Substitutions in a minibinder against an aldolase/citrate lyase family protein

The starting design was a 91-residue minibinder that laid its first strand alongside a strand of the target, with two helices supporting the contact. The target was an aldolase/citrate lyase family protein from Micrococcales, possibly just one domain of it. All structures and effects on binding here are computed predictions, presumably sensible but never measured.

Target sequence: MAFCPADRPERYGKAAERADVVILDLEDAVAQDAKHQARQWVGESALDPARTLVRVNAADSPHFAEDLAMVRTSGYTKVMLPKAEDPRVLAELEGLRVYALIETARG

Starting binder: GFEKILERFLNNRFKLVIRSDSSFESVRRFFKRFFKEAGIPEEIQKKAEDEVDKSLDSDDGFENSPSGNIYIIPAYRFAKKIKKVLERYLQ

Predicted structure:
């Protein structure tokens, strides 16, 4: 697996060539004021959905709802959920294949 | 509620991921909360948590090499063991 910053769409193709699975990262790799544009680039991209994950922002982020809406209107079906400490959030991701990243005690 | 989430877990609809430098304490806390929210009797929850601990100590619990800084816990084998514990008490 390789992480690719979602705000660097010029790198998506190379990342897909170099890794068996690519994670398009909307979370830590992308500054707050760049998340909207990065979200649009991910939604417009056409990487192989079978080998692509989208790491959305955490459920308590103001960006979470828009990230999820973009994924549901894209061809992508696999998400990585950061700071997954509350199992209730998984209900909001129904229909998607979820990689729940469990990081720290604080989540 | 949580019955659907538990079913998704047991049917391999999600996977747990940790960083390679993380302890399994966060995984244990996740499952402790998960079982509690599912309304599992405390005695049965403790047995399920013990099975979580055993599965986390196993070398066959991971899908990917740690060289990628991420461990993926294969939910299917993990879920099957937990399902067997829960089936004794949820029938």

Binder K15 and V17 paired through backbone hydrogen bonds with target V98, A100 and I102, and both rested against target Y99. On the strand's other face, binder F14 met target L90 and V98, and binder L16 met target I102. From the binder's second helix, F30, R33 and F34 gathered around target P87, while R33 and E37 formed salt bridges with target D86 and R88, respectively. R8, on the binder's first helix, hydrogen-bonded to the target backbone. Each mutant was made from, and compared with, the best design so far, called the template.

The first mutant combined I18F and V27F, and the modelled interaction got weaker. Both original residues, one on the first strand and one on the second helix, had only grazed target I102. Two phenylalanines may have been too bulky there, but the mutant could not be placed reliably enough to tell.

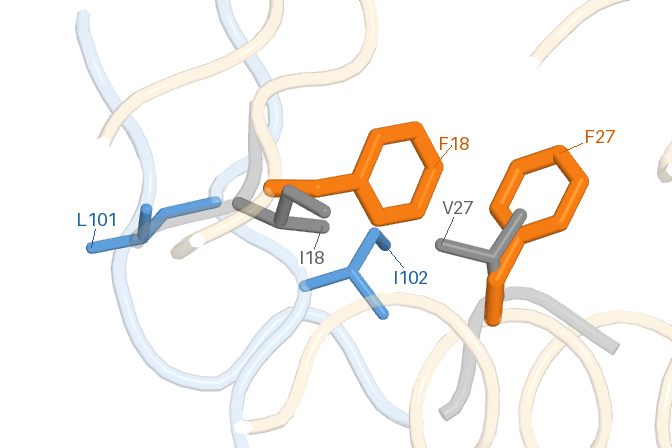
I18F and V27F near target L101 and I102, with old side chains gray, new ones orange and target residues blue. Each close-up shows one of several predicted models, with close polar atoms joined by dashes; a bond that most other predictions lack is treated as absent in the text.

I72V left the modelled interaction about the same. The isoleucine, on the binder's second strand, had only brushed target M1, so losing a methyl group plausibly cost little, although the mutant's placement was uncertain. The starting design remained the template.

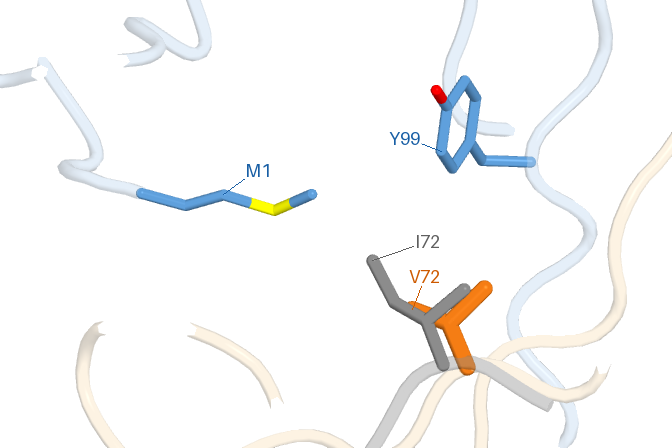
I72V beside target M1 and Y99.

With K15W, the modelled interaction became much stronger. Tryptophan kept the lysine's backbone bonds to target V98 and A100 and lay against target R97 as well as Y99. A broad ring probably suited these flat side chains, and it removed a positive charge near the arginine. Binder S26 also settled against target I102. This mutant became the template.

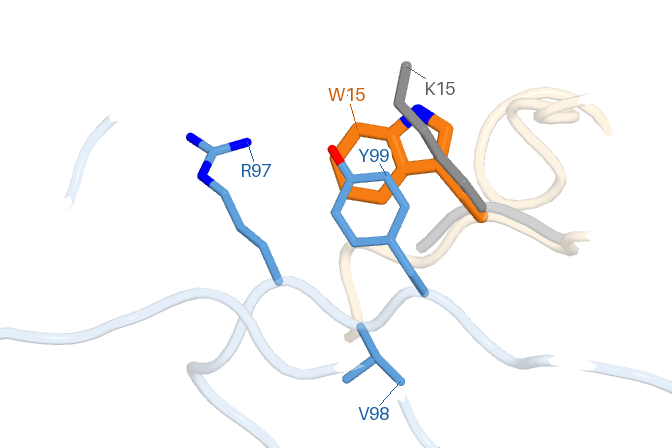
K15W with target R97, V98 and Y99.

F14V and R33I together made the modelled interaction much stronger again. On the strand, valine kept the contact with target L90 but gave up V98. On the helix, isoleucine retained only target P87, losing the arginine's salt bridge to D86 and hydrogen bond to the E85 backbone, but also its likely repulsion from R88. Binder R8 and R13 gained hydrogen bonds to the target backbone. Charge relief or a better fit may have helped, though neither substitution was tested alone. Both were carried forward.

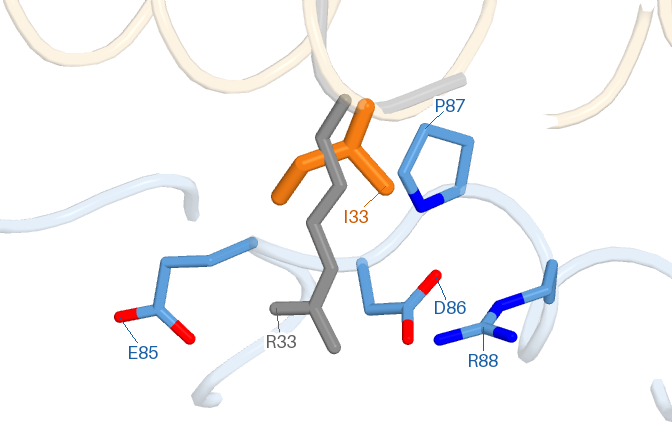
R33I among target E85, D86, P87 and R88.

G68R made no real difference to the modelled interaction and was not kept. Neither residue at this loop position held a lasting contact with the target, and a new hydrogen bond from the backbone of binder R19 to target E103 brought no evident benefit.

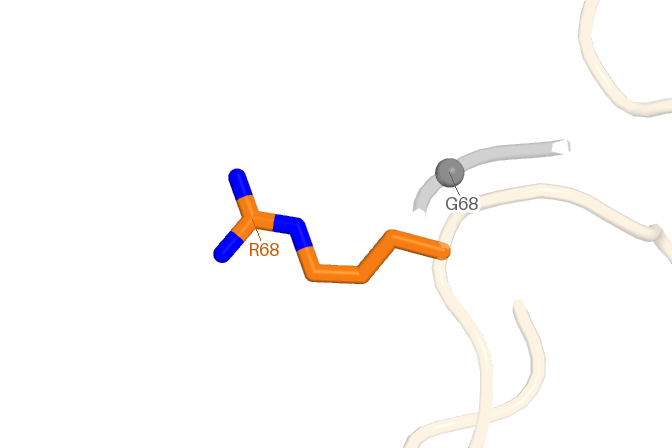
G68R, with no target residue near enough to draw.

The modelled interaction also held steady with R19F. This strand substitution removed a positive charge near target R106, added a backbone hydrogen bond to target E103, and spread a ring across E103, T104 and A105. Extra contact alone was evidently not enough, and the template stayed as it was.

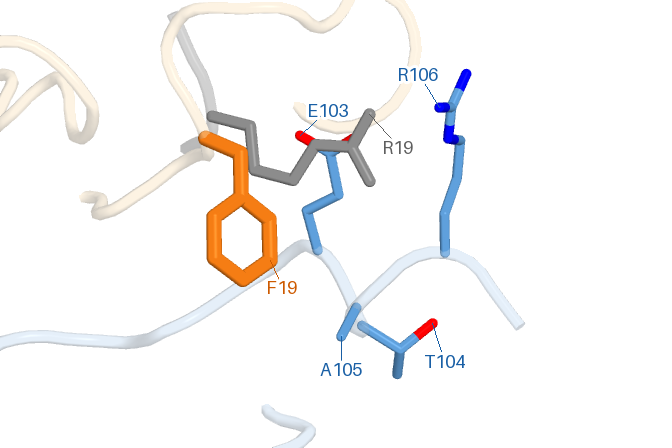
R19F alongside target E103, T104, A105 and R106.

Pairing I5T with R13L made the modelled interaction much weaker. In the loop before the binder's strand, R13 had lain against target R97 and bonded to the backbone of G95 and V98, whereas leucine merely touched V98. On the first helix, threonine lost the faint contacts of I5. The binder shifted, and its N12 and V14 now paired with target V98. That suggests a slipped strand register, which cannot be assigned to either substitution alone.

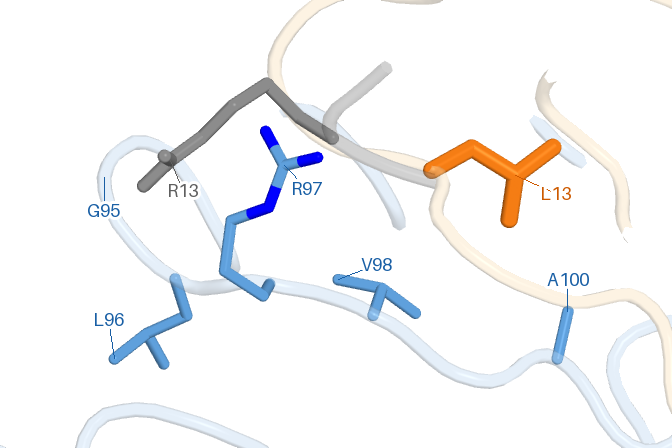
R13L near target G95, L96, R97 and V98.

F34M also left the modelled interaction much weaker. Methionine still touched target P87 from the second helix, but binder F9 lost target L90 and binder I72 lost target Y99, while other contacts formed. Aromatic rings stack well on proline, and a flexible chain may have seated the helix less firmly.

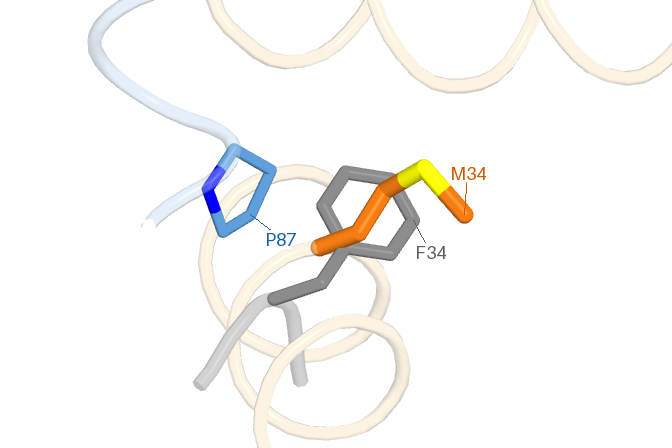
F34M against target P87.

For R13Q with F30I, the modelled interaction was again much weaker. Glutamine preserved the backbone pairing with target V98 but lost the contacts with G95 and R97. On the second helix, isoleucine still reached target E85 and I102, but no longer P87. Either loss could have mattered, and the template was unchanged.

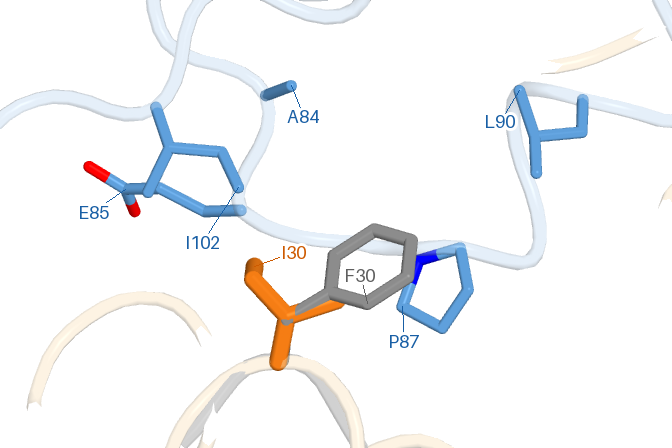
F30I with target E85, P87, L90 and I102.

L16I and E37Y together left the modelled interaction essentially unchanged. Isoleucine met target I102 from the strand as leucine had, and tyrosine lay against target R88 without the glutamate's salt bridge. That bridge may have been dispensable, unless the two substitutions offset each other. Neither was kept.

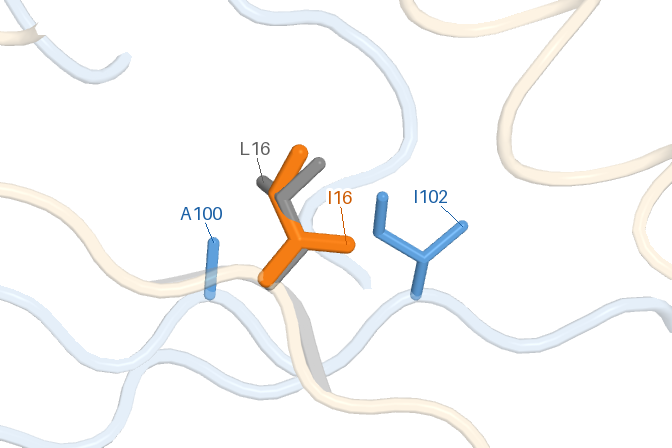
L16I beside target A100 and I102.

The modelled interaction got stronger with W15H. Histidine kept the same backbone bonds and the contacts with target R97 and Y99. The gains lay farther along, where binder I18 met target E103 and binder S22 and S26 hydrogen-bonded to it. Perhaps the smaller ring preserved the advantage over lysine while letting the binder settle differently. This became the new template.

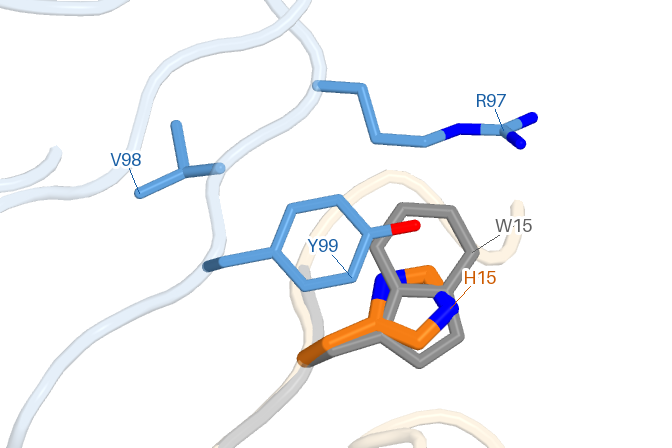
W15H with target R97, V98 and Y99.

S23A weakened the modelled interaction. Neither serine nor alanine had a stable target contact from this loop, yet binder I18 lost its contact with target E103, binder S26 lost its hydrogen bond there, and binder H15 left target R97. The serine hydroxyl may have helped shape the loop leading into the second helix.

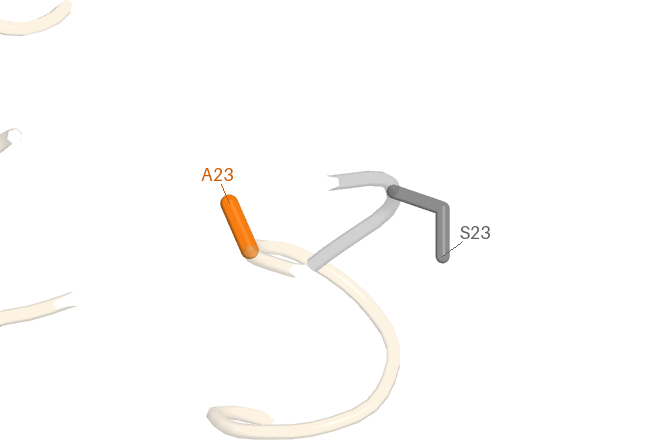
S23A, with the old binder laid onto the new pose and no target residue near enough to draw.

When V17L accompanied S23A, the modelled interaction became much weaker. Leucine kept the strand pairing and the contacts with target Y99 and L101 but lost A100, while the alanine only grazed target T104. Binder R8 and R13 lost their hydrogen bonds to the backbone of target L90, L93 and G95. The drop exceeded that for S23A alone, suggesting that leucine added a cost.

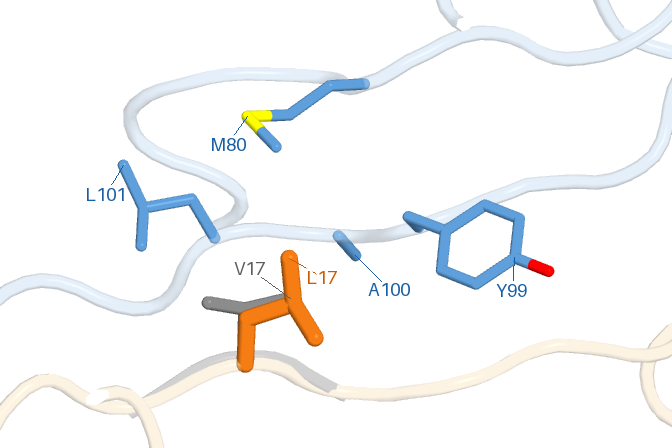
V17L in the double mutant, with target M80, Y99, A100 and L101.

R19S had little effect on the modelled interaction and was not adopted. Serine made the same hydrogen bond to target E103 as arginine did in this template. That bond used the binder's backbone, which may explain why such different side chains were tolerated here.

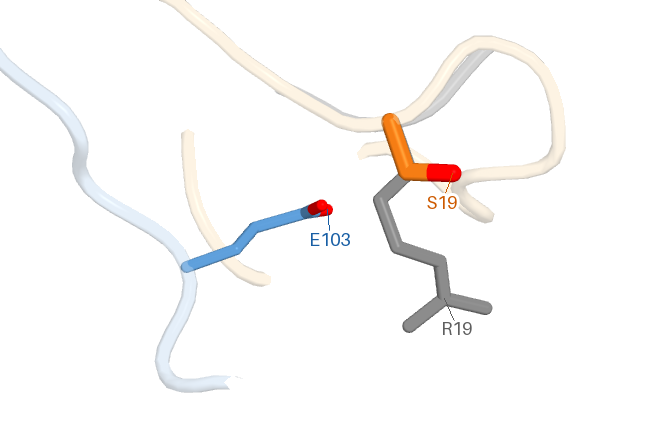
R19S next to target E103.

On its own, V17L made the modelled interaction weaker. Leucine reached target M80 but again lost A100. Binder R8 and R13 lost the same hydrogen bonds as in the double mutant, and new ones from binder N12 apparently did not compensate. Compact, beta-branched valine favors strands and probably fitted this spot more closely.

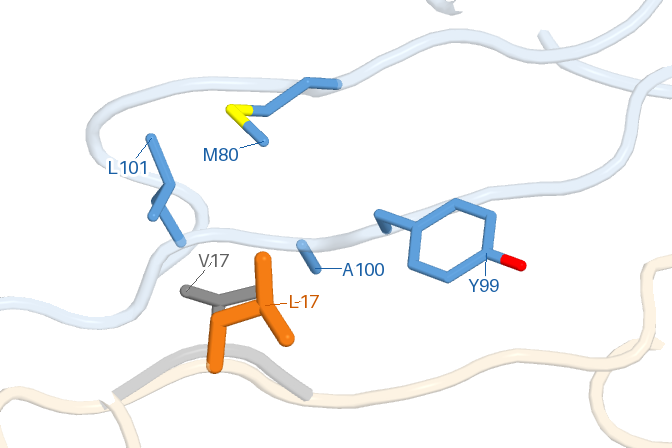
V17L alone, with target M80, Y99, A100 and L101.

A weaker modelled interaction also followed S22E. The loop serine had hydrogen-bonded to target E103, whereas glutamate bonded to the backbone of target T104, and several contacts along the binder's strand disappeared. Replacing a hydrogen bond donor with a negative charge beside E103 was probably unfavorable.

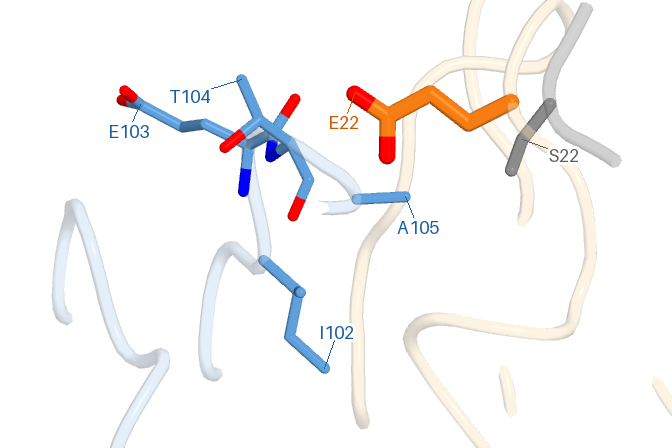
S22E near target I102, E103, T104 and A105.

F34M, now made on the template carrying H15, weakened the modelled interaction. Methionine again touched target P87, but binder R8 and R13 lost their hydrogen bonds to target L90, L93 and G95. Results on both templates thus pointed to a preference for the ring.

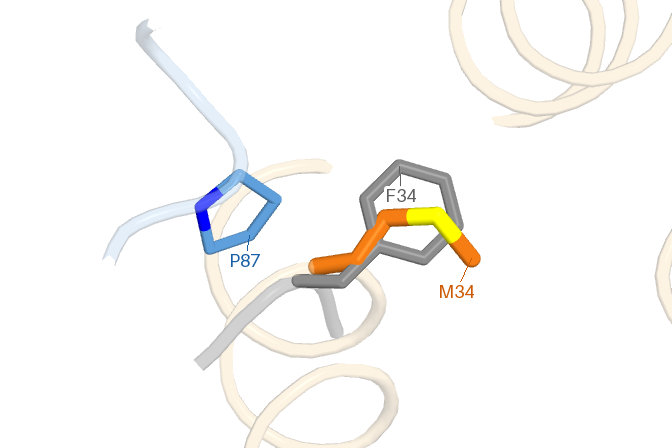
F34M on the H15 template, beside target P87.

Combining S23A with S26L made the modelled interaction much weaker. On the second helix, S26 had nestled against target I102 and E103 and hydrogen-bonded to the latter. Leucine, unable to make that bond, found no stable contact, position 23 still had none, and the binder shifted. Since S23A alone had cost less, S26L probably contributed.

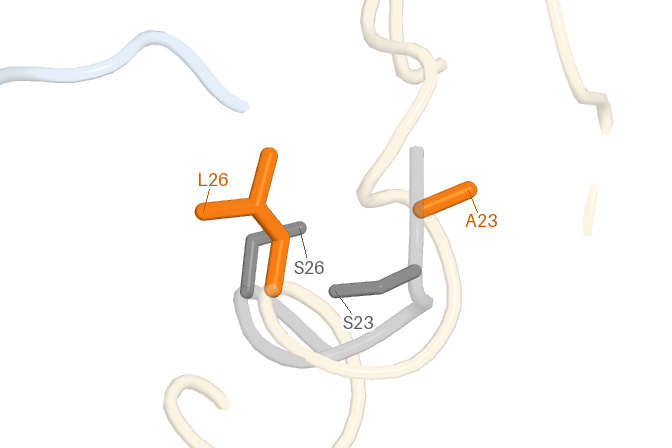
S26L and S23A, with the old binder laid onto the new pose and no target residue near enough to draw.

The best design overall was the W15H mutant, which differed from the start by F14V, K15H and R33I. Its modelled interaction was much stronger than that of the starting design, and its interface was predicted with confidence.

Final binder: GFEKILERFLNNRVHLVIRSDSSFESVRRFFKIFFKEAGIPEEIQKKAEDEVDKSLDSDDGFENSPSGNIYIIPAYRFAKKIKKVLERYLQ

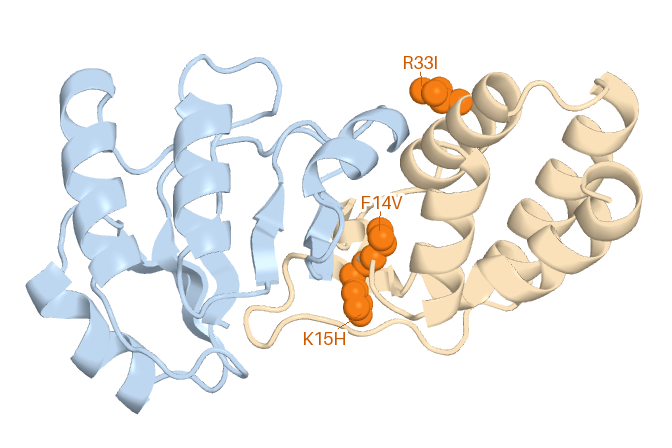
The whole final complex, with the target pale blue, the binder pale orange and side chains that differ from the start as orange spheres.

Taken together, the predictions favored a binder strand paired with target V98 through I102. Along it they preferred a ring at binder position 15 against target R97 and Y99, with histidine the best tried, and a compact valine at 17. Around target P87 and L90, they favored binder F34 and the pair V14 and I33. Binder F30 and R13 looked worth keeping, though each was replaced only alongside another substitution. Near target E103, small hydroxyl side chains suited binder positions 22 and 26, with S23 apparently helping indirectly.

Binder positions 19, 68 and 72 tolerated the substitutions tried, as did 16 and 37 when changed together. The predictions argued against paired phenylalanines at 18 and 27, leucine at 17, methionine at 34 and a negative charge at 22. They also tended to disfavor designs in which binder R8 and R13 lost their hydrogen bonds to the target backbone.